# Fitting a helical minibinder to the loops of Gp37

A surface made of loops and short strands is an awkward thing to grip. Charged side chains sit beside greasy ones, and exposed backbone groups already have hydrogen-bond partners in water. A binder has to make up for the water it displaces while keeping a shape of its own. That is the problem posed by this site on Gp37, a protein from Clostridia.

The target sequence, which may be one domain of the protein: MTDNIIIEALQKFLQERVANKIKLQTPAKNIDTYDLVHPAVHVGWIPPKLPENISPESQVTDIPCIIVGMDEGEDDGDSASLNIRLSFVTFSEGLVKDGKLYPNYEGYKDLINLIALARRELSAAAVIEDVTSIQRPFKWGMYKDQPAPYWYGWMTFSVACAVMGYISGLTEQYE

The starting minibinder, 81 residues long: GVEELEKKVENFSKLQDSEEGIKKVVKSPDYFALRDLSNYIRMEAELAKAKDPNSEESKKLREAYEEVYDLYVLAREVKNQ

All structures and binding outcomes here are computational estimates, and none has been measured.

The binder faces the target with helix 3, which makes contacts from Y31 to A50, and helix 4, which makes them from R62 to K79. Each variant substitutes binder residues in the parent sequence, meaning the best design so far, and is compared with that parent.

## 1. R62V/E66R/Y69Q

For binding to the target, R62V/E66R/Y69Q is predicted to be very harmful. In the parent's helix 4, R62 rests on target I31, E66 on target K29, and Y69 on target A28 and K29. The variant cannot be placed reliably, so its contacts are unknown. Smaller side chains and a positive charge beside the target lysine could both be costly. The starting design remains the parent.

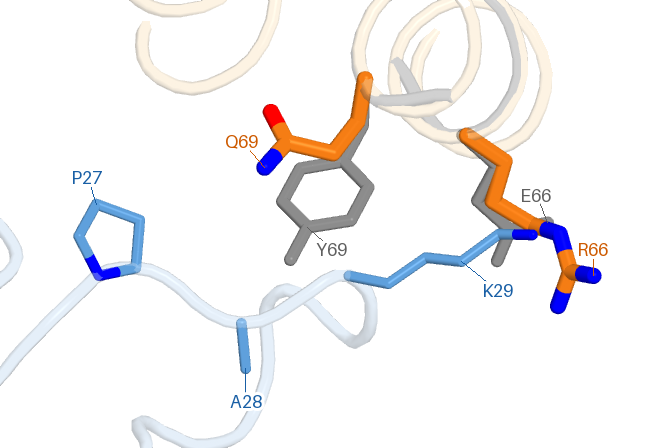
Y69Q and E66R laid onto the earlier pose near target P27, A28 and K29, with old side chains gray, new ones orange and target residues blue. The close-ups each come from a single predicted structure, whose polar contacts are dashed; the text follows the consensus of the predictions, so the two can differ.

## 2. R35P

With R35P in place, the binder is expected to underperform the parent sequence. R35, on helix 3, hydrogen-bonds to the backbone of target V60, and the variant has no convincing docked arrangement. Proline cannot donate that bond and tends to distort a helix from within, so either effect might be responsible.

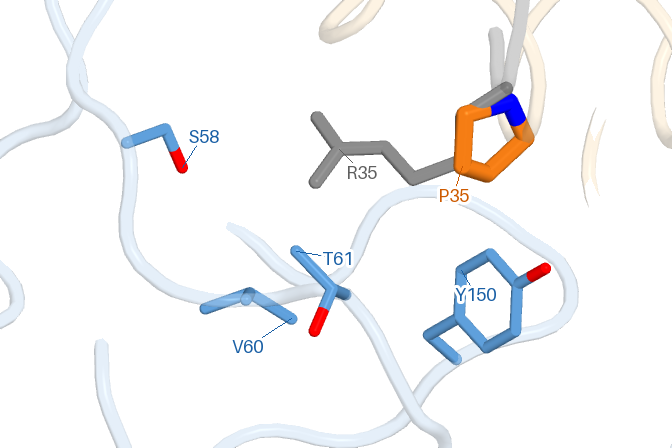
R35P laid onto the earlier pose, beside target S58, V60, T61 and Y150.

## 3. R42F/D70Q/Y72L

The predicted consequence of R42F/D70Q/Y72L is greatly weakened binding. Binder R42 hydrogen-bonds to the target backbone at A28, I31 and T33 and forms a salt bridge with target E93. On helix 4, D70 pairs with target K29 and Y72 bonds to the backbone of target T61. The variant's position is uncertain, but removing so much polar chemistry at once is a plausible cause.

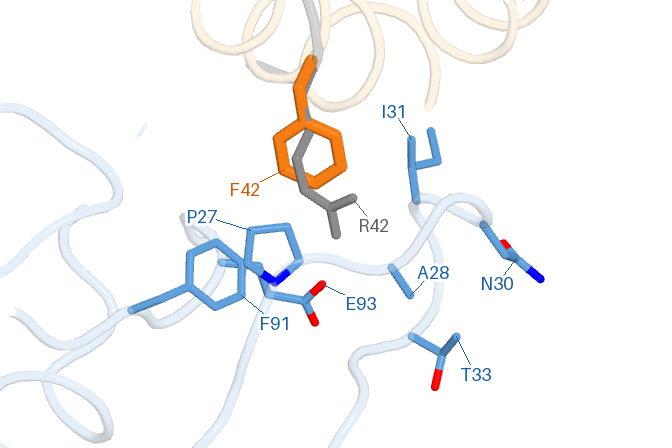
R42F superimposed on the earlier pose, among target A28, I31, T33 and E93.

## 4. N39D/R42Q/E46K

For modelled binding, N39D/R42Q/E46K is inconsequential. D39 keeps the hydrogen bond to target Y150, while Q42 gives up the arginine's backbone bonds and salt bridge. At position 46, a glutamate close to the equally negative target E93 becomes a lysine that pairs with it, bonds to the backbone of target I31 and touches target V96. A gain at 46 may be offsetting a loss at 42. The parent is unchanged.

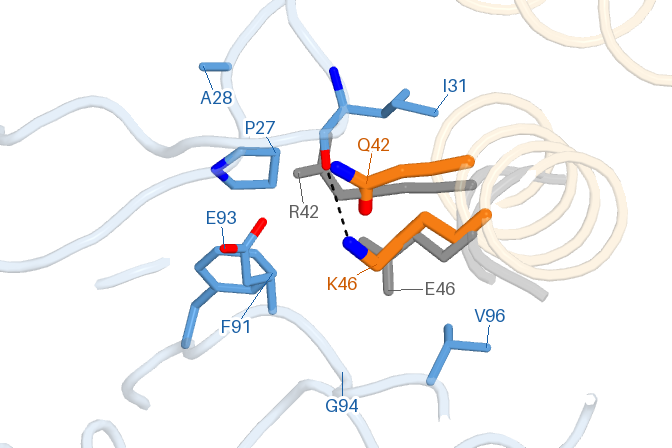
R42Q and E46K with target A28, I31, F91, E93 and V96.

## 5. Y69Q

With Y69Q alone, the binder is predicted to fall short of the parent sequence. The tyrosine lies against target A28 and K29, and no dependable complex emerges without it. A broad ring probably covers this loop better than a flexible amide does. This could account for part of the loss in variant 1.

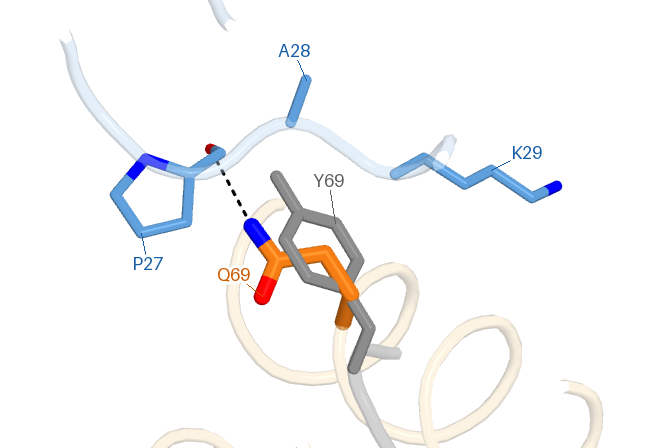
Y69Q beside target P27, A28 and K29.

## 6. R42K/A45G/K79L

The computed consequence of R42K/A45G/K79L is weakened binding. In the parent, R42 bonds to the loop around target I31, A45 grazes that isoleucine, and K79 rests on target T61. The new contacts are unresolved. Lysine keeps arginine's charge but lacks its spread of hydrogen-bond donors, and glycine can loosen a helix, though neither effect is isolated here.

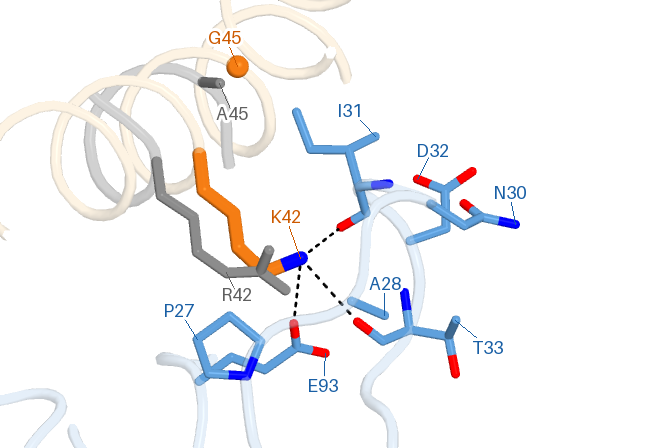
R42K and A45G near target A28, I31, T33 and E93.

## 7. F32N/K49H/R76Y

For binding, F32N/K49H/R76Y is predicted to be harmful. It removes a ring lying on target S58, a lysine paired with target D32 and an arginine resting against target D62. With no trustworthy placement for the variant, lost packing and reduced positive charge near these aspartates are only candidate explanations.

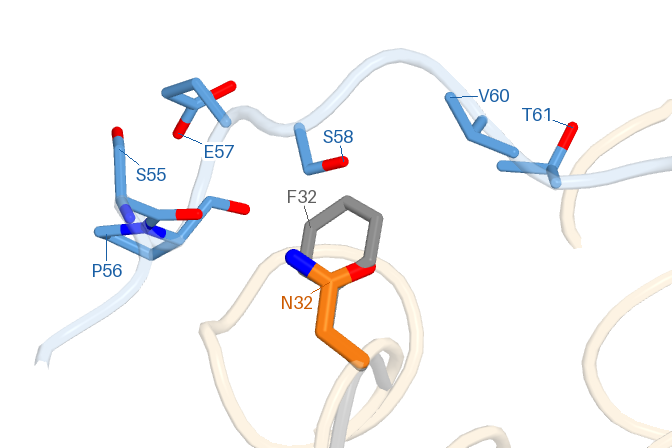
F32N laid onto the earlier pose, near target E57, S58, V60 and T61.

## 8. P29S

With P29S in place, the binder appears to match the parent sequence in predicted binding. This proline, early in helix 3, has no consistent target contact, and serine only brushes target P56 and E57. The position seems peripheral, and the substitution is not kept.

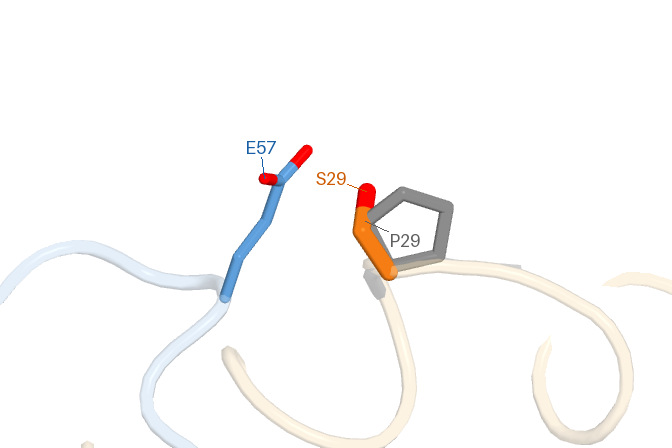
P29S near target E57, with the old binder laid onto the new pose.

## 9. Y31E

The expected consequence of Y31E is weakened binding. The helix 3 tyrosine sits against target T61, while the glutamate variant finds no well-defined position. It may suffer from losing the ring, from bringing a negative charge near target D62, or both.

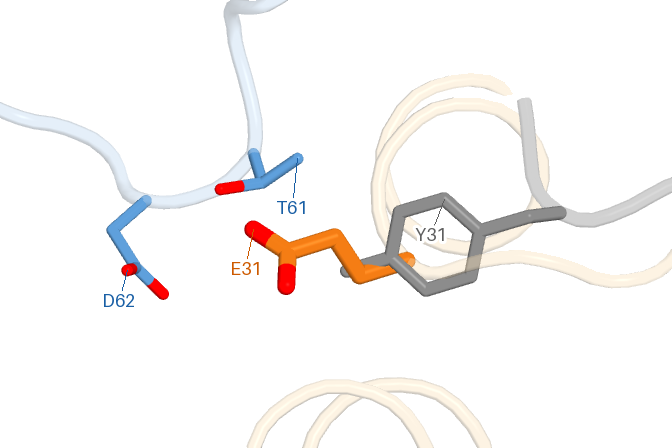
Y31E overlaid on the earlier pose, beside target T61 and D62.

## 10. E46R

For binding to the target, E46R is predicted to be highly beneficial. The like-charge pairing with target E93 becomes a salt bridge. The arginine also hydrogen-bonds to the backbone of target I31 and G94 and lies against target I31, E93 and V96. Nearby, binder A45 settles onto target I31, and binder D36 gains a hydrogen bond to target Y150 as binder N39 stops packing on that ring.

Arginine probably suits this spot because it combines a complementary charge, a long nonpolar stem and donors that reach the backbone. Unlike variant 4, this one also retains R42. E46R joins the parent sequence.

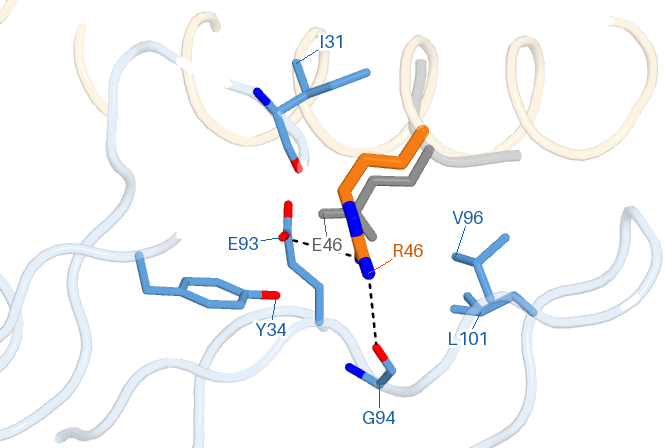
E46R among target I31, Y34, E93, G94 and V96.

## 11. K49N

With K49N in place, the binder is predicted to match the new parent. Asparagine loses the salt bridge to target D32 but still touches target I31. Elsewhere, binder R62 regains contact with that isoleucine, and binder D36 loses its bond to target Y150. The salt bridge looks dispensable, although the parent keeps K49.

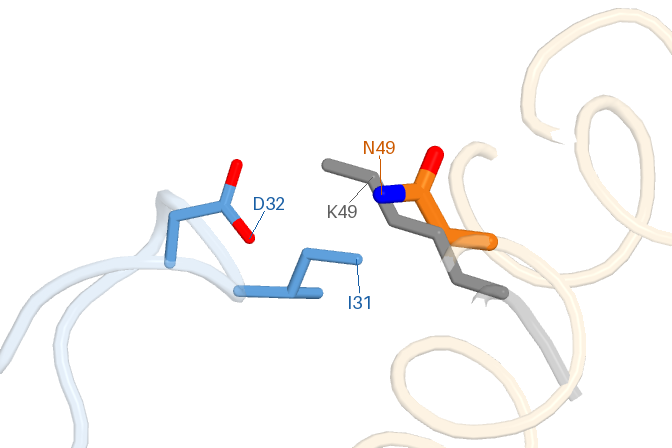
K49N beside target I31 and D32.

## 12. F32P/R62I/N80R

The modelled consequence of F32P/R62I/N80R is strengthened binding. R62 has no stable contact in the current parent, whereas I62 nestles against target I31. P32 gives up the phenylalanine's packing on target V60 and T61, and position 80 only skims target D62 before and after. Binder R46 adds a hydrogen bond to target Y34.

The hydrophobic pairing of isoleucines is an appealing explanation, and proline may be tolerated this near the start of a helix, but no single substitution can take the credit. All three are carried forward.

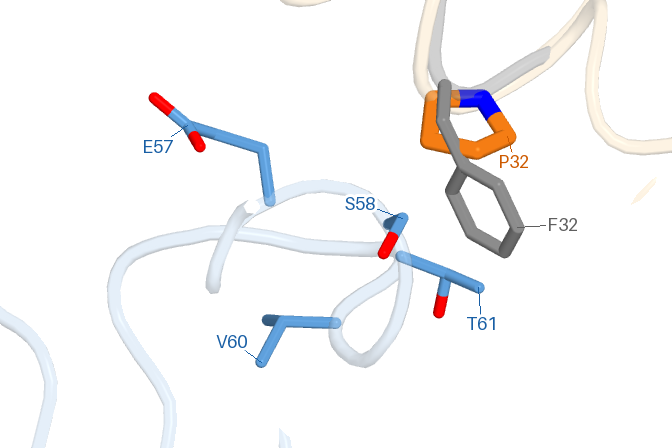
F32P near target E57, S58, V60 and T61.

## 13. R35N/R42Y/M43Q

For predicted binding, R35N/R42Y/M43Q makes little difference. N35 trades backbone bonds at target E57, V60 and T61 for bonding at target D62. Y42 loses the arginine's polar network but lies on target P27, I31 and F91. Q43 keeps contact with target P149 while leaving target E93 and A148.

Aromatic packing and a new salt bridge from binder K79 to target D62 may compensate, and binder R46 still offers target E93 a partner. The parent stays as it is.

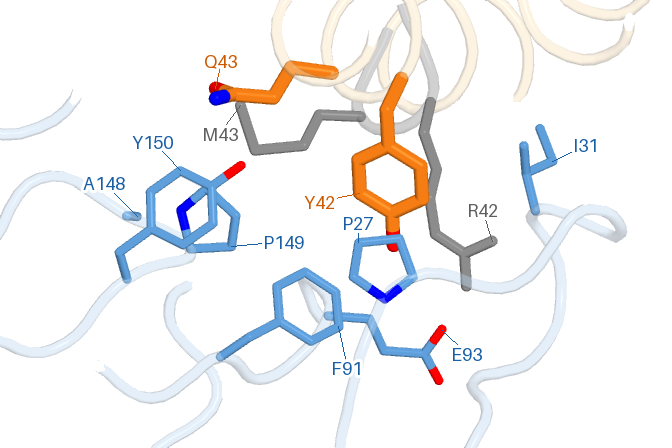
R42Y and M43Q with target P27, I31, F91, E93 and P149.

## 14. D36L/L47M/D70N

With D36L/L47M/D70N in place, the binder is expected to underperform the parent sequence. L36 removes a like charge near target E57 but forfeits the hydrogen bond to target Y150. M47 stays on target V96 while shifting from target K100 and L101 to G99, and N70 loses the salt bridge to target K29. Together these losses seem to outweigh any relief from repulsion.

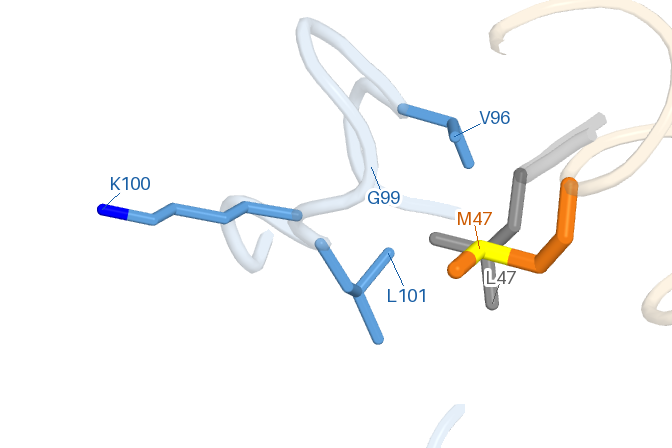
L47M beside target V96, G99, K100 and L101.

## 15. N39W/R46V/K79Y

The predicted consequence of N39W/R46V/K79Y is much weaker binding. V46 still touches target I31 but loses the salt bridge to target E93 and the arginine's hydrogen bonds. W39 exchanges a hydrogen bond to target Y150 for packing on target P27, I63 and Y150, while Y79 lies against target H42 and T61. Given variant 10, the loss of R46 is the leading suspect, though the other substitutions may contribute.

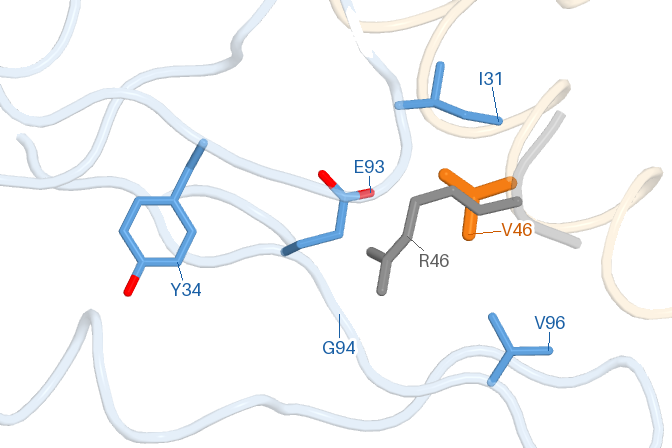
R46V among target I31, Y34, E93, G94 and V96.

## 16. I62V/D70S/K79Y

For computed binding, I62V/D70S/K79Y is harmful. Along helix 4, the shorter V62 hardly reaches target I31, S70 cannot form the salt bridge to target K29, and Y79 only grazes target T61, where the lysine rests in the parent. Binder M43 also leaves target A148 and P149. The cost may be spread over these loosened contacts.

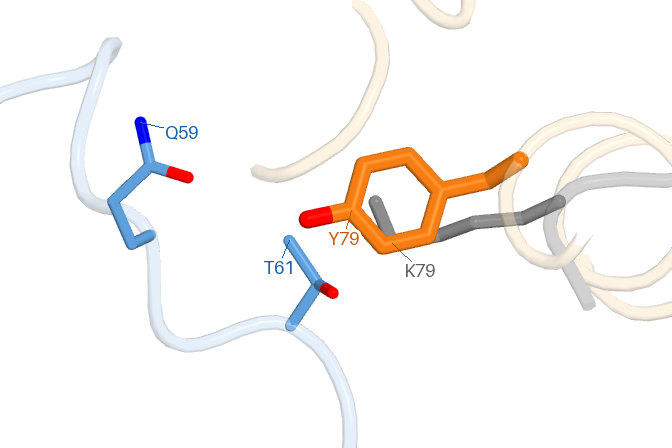
K79Y near target Q59 and T61.

## 17. A50M/Y69L/R80V

With A50M/Y69L/R80V in place, the binder is predicted to fall far below the parent sequence. In the parent, A50 sits against target V96, Y69 covers target A28 and K29, and R80 just reaches target D62. The variant's docking is too uncertain to interpret. Losing the tyrosine probably hurts, as in variant 5, and methionine may crowd a space that fits alanine.

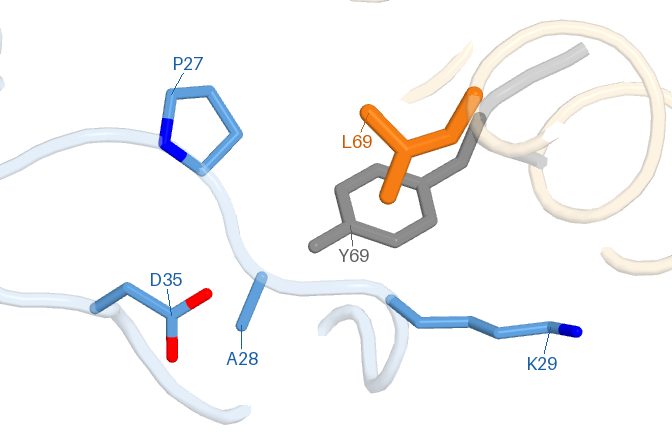
Y69L beside target P27, A28, K29 and D35.

## What Gp37 wants from a binder

The best design overall is variant 12. It carries F32P/E46R/R62I/N80R relative to the start and is predicted to bind far better.

Its sequence: GVEELEKKVENFSKLQDSEEGIKKVVKSPDYPALRDLSNYIRMEARLAKAKDPNSEESKKLIEAYEEVYDLYVLAREVKRQ

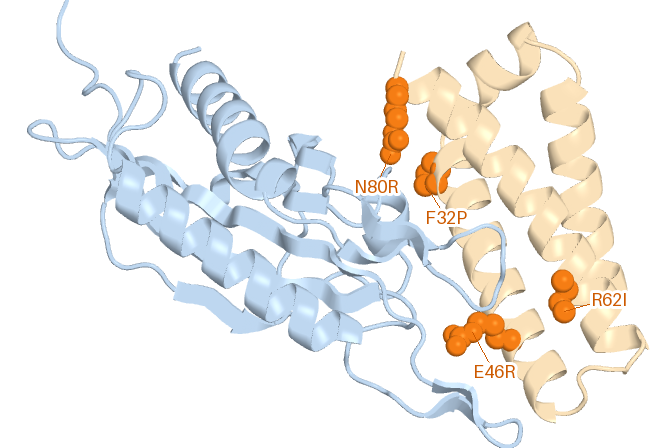
The final complex, with the target pale blue, the binder pale orange and the side chains of F32P/E46R/R62I/N80R as orange spheres.

Above all, the predictions favor arginine at binder position 46, where it can pair with target E93 and bond to the surrounding backbone. Single substitutions also support tyrosine at binder position 31, against target T61, and at 69, against target A28 and K29.

Combined substitutions give softer evidence for isoleucine at binder position 62, on target I31, and aspartate at 70, opposite target K29. They are also consistent with keeping a small residue at 50, lysine at 79, and side chains at 36 and 39 that can hydrogen-bond to target Y150. Binder R35 and R42 bond extensively to the target backbone, yet both can be replaced in some combinations without a predicted loss. Binder positions 29 and 49 tolerate the small polar replacements tried.

The predictions argue against an acid at binder position 46 or 31, proline at 35, and giving up the ring at 69. A short hydrophobic residue at 46 is probably also best avoided, since it leaves the target's charge and backbone without a partner at that spot.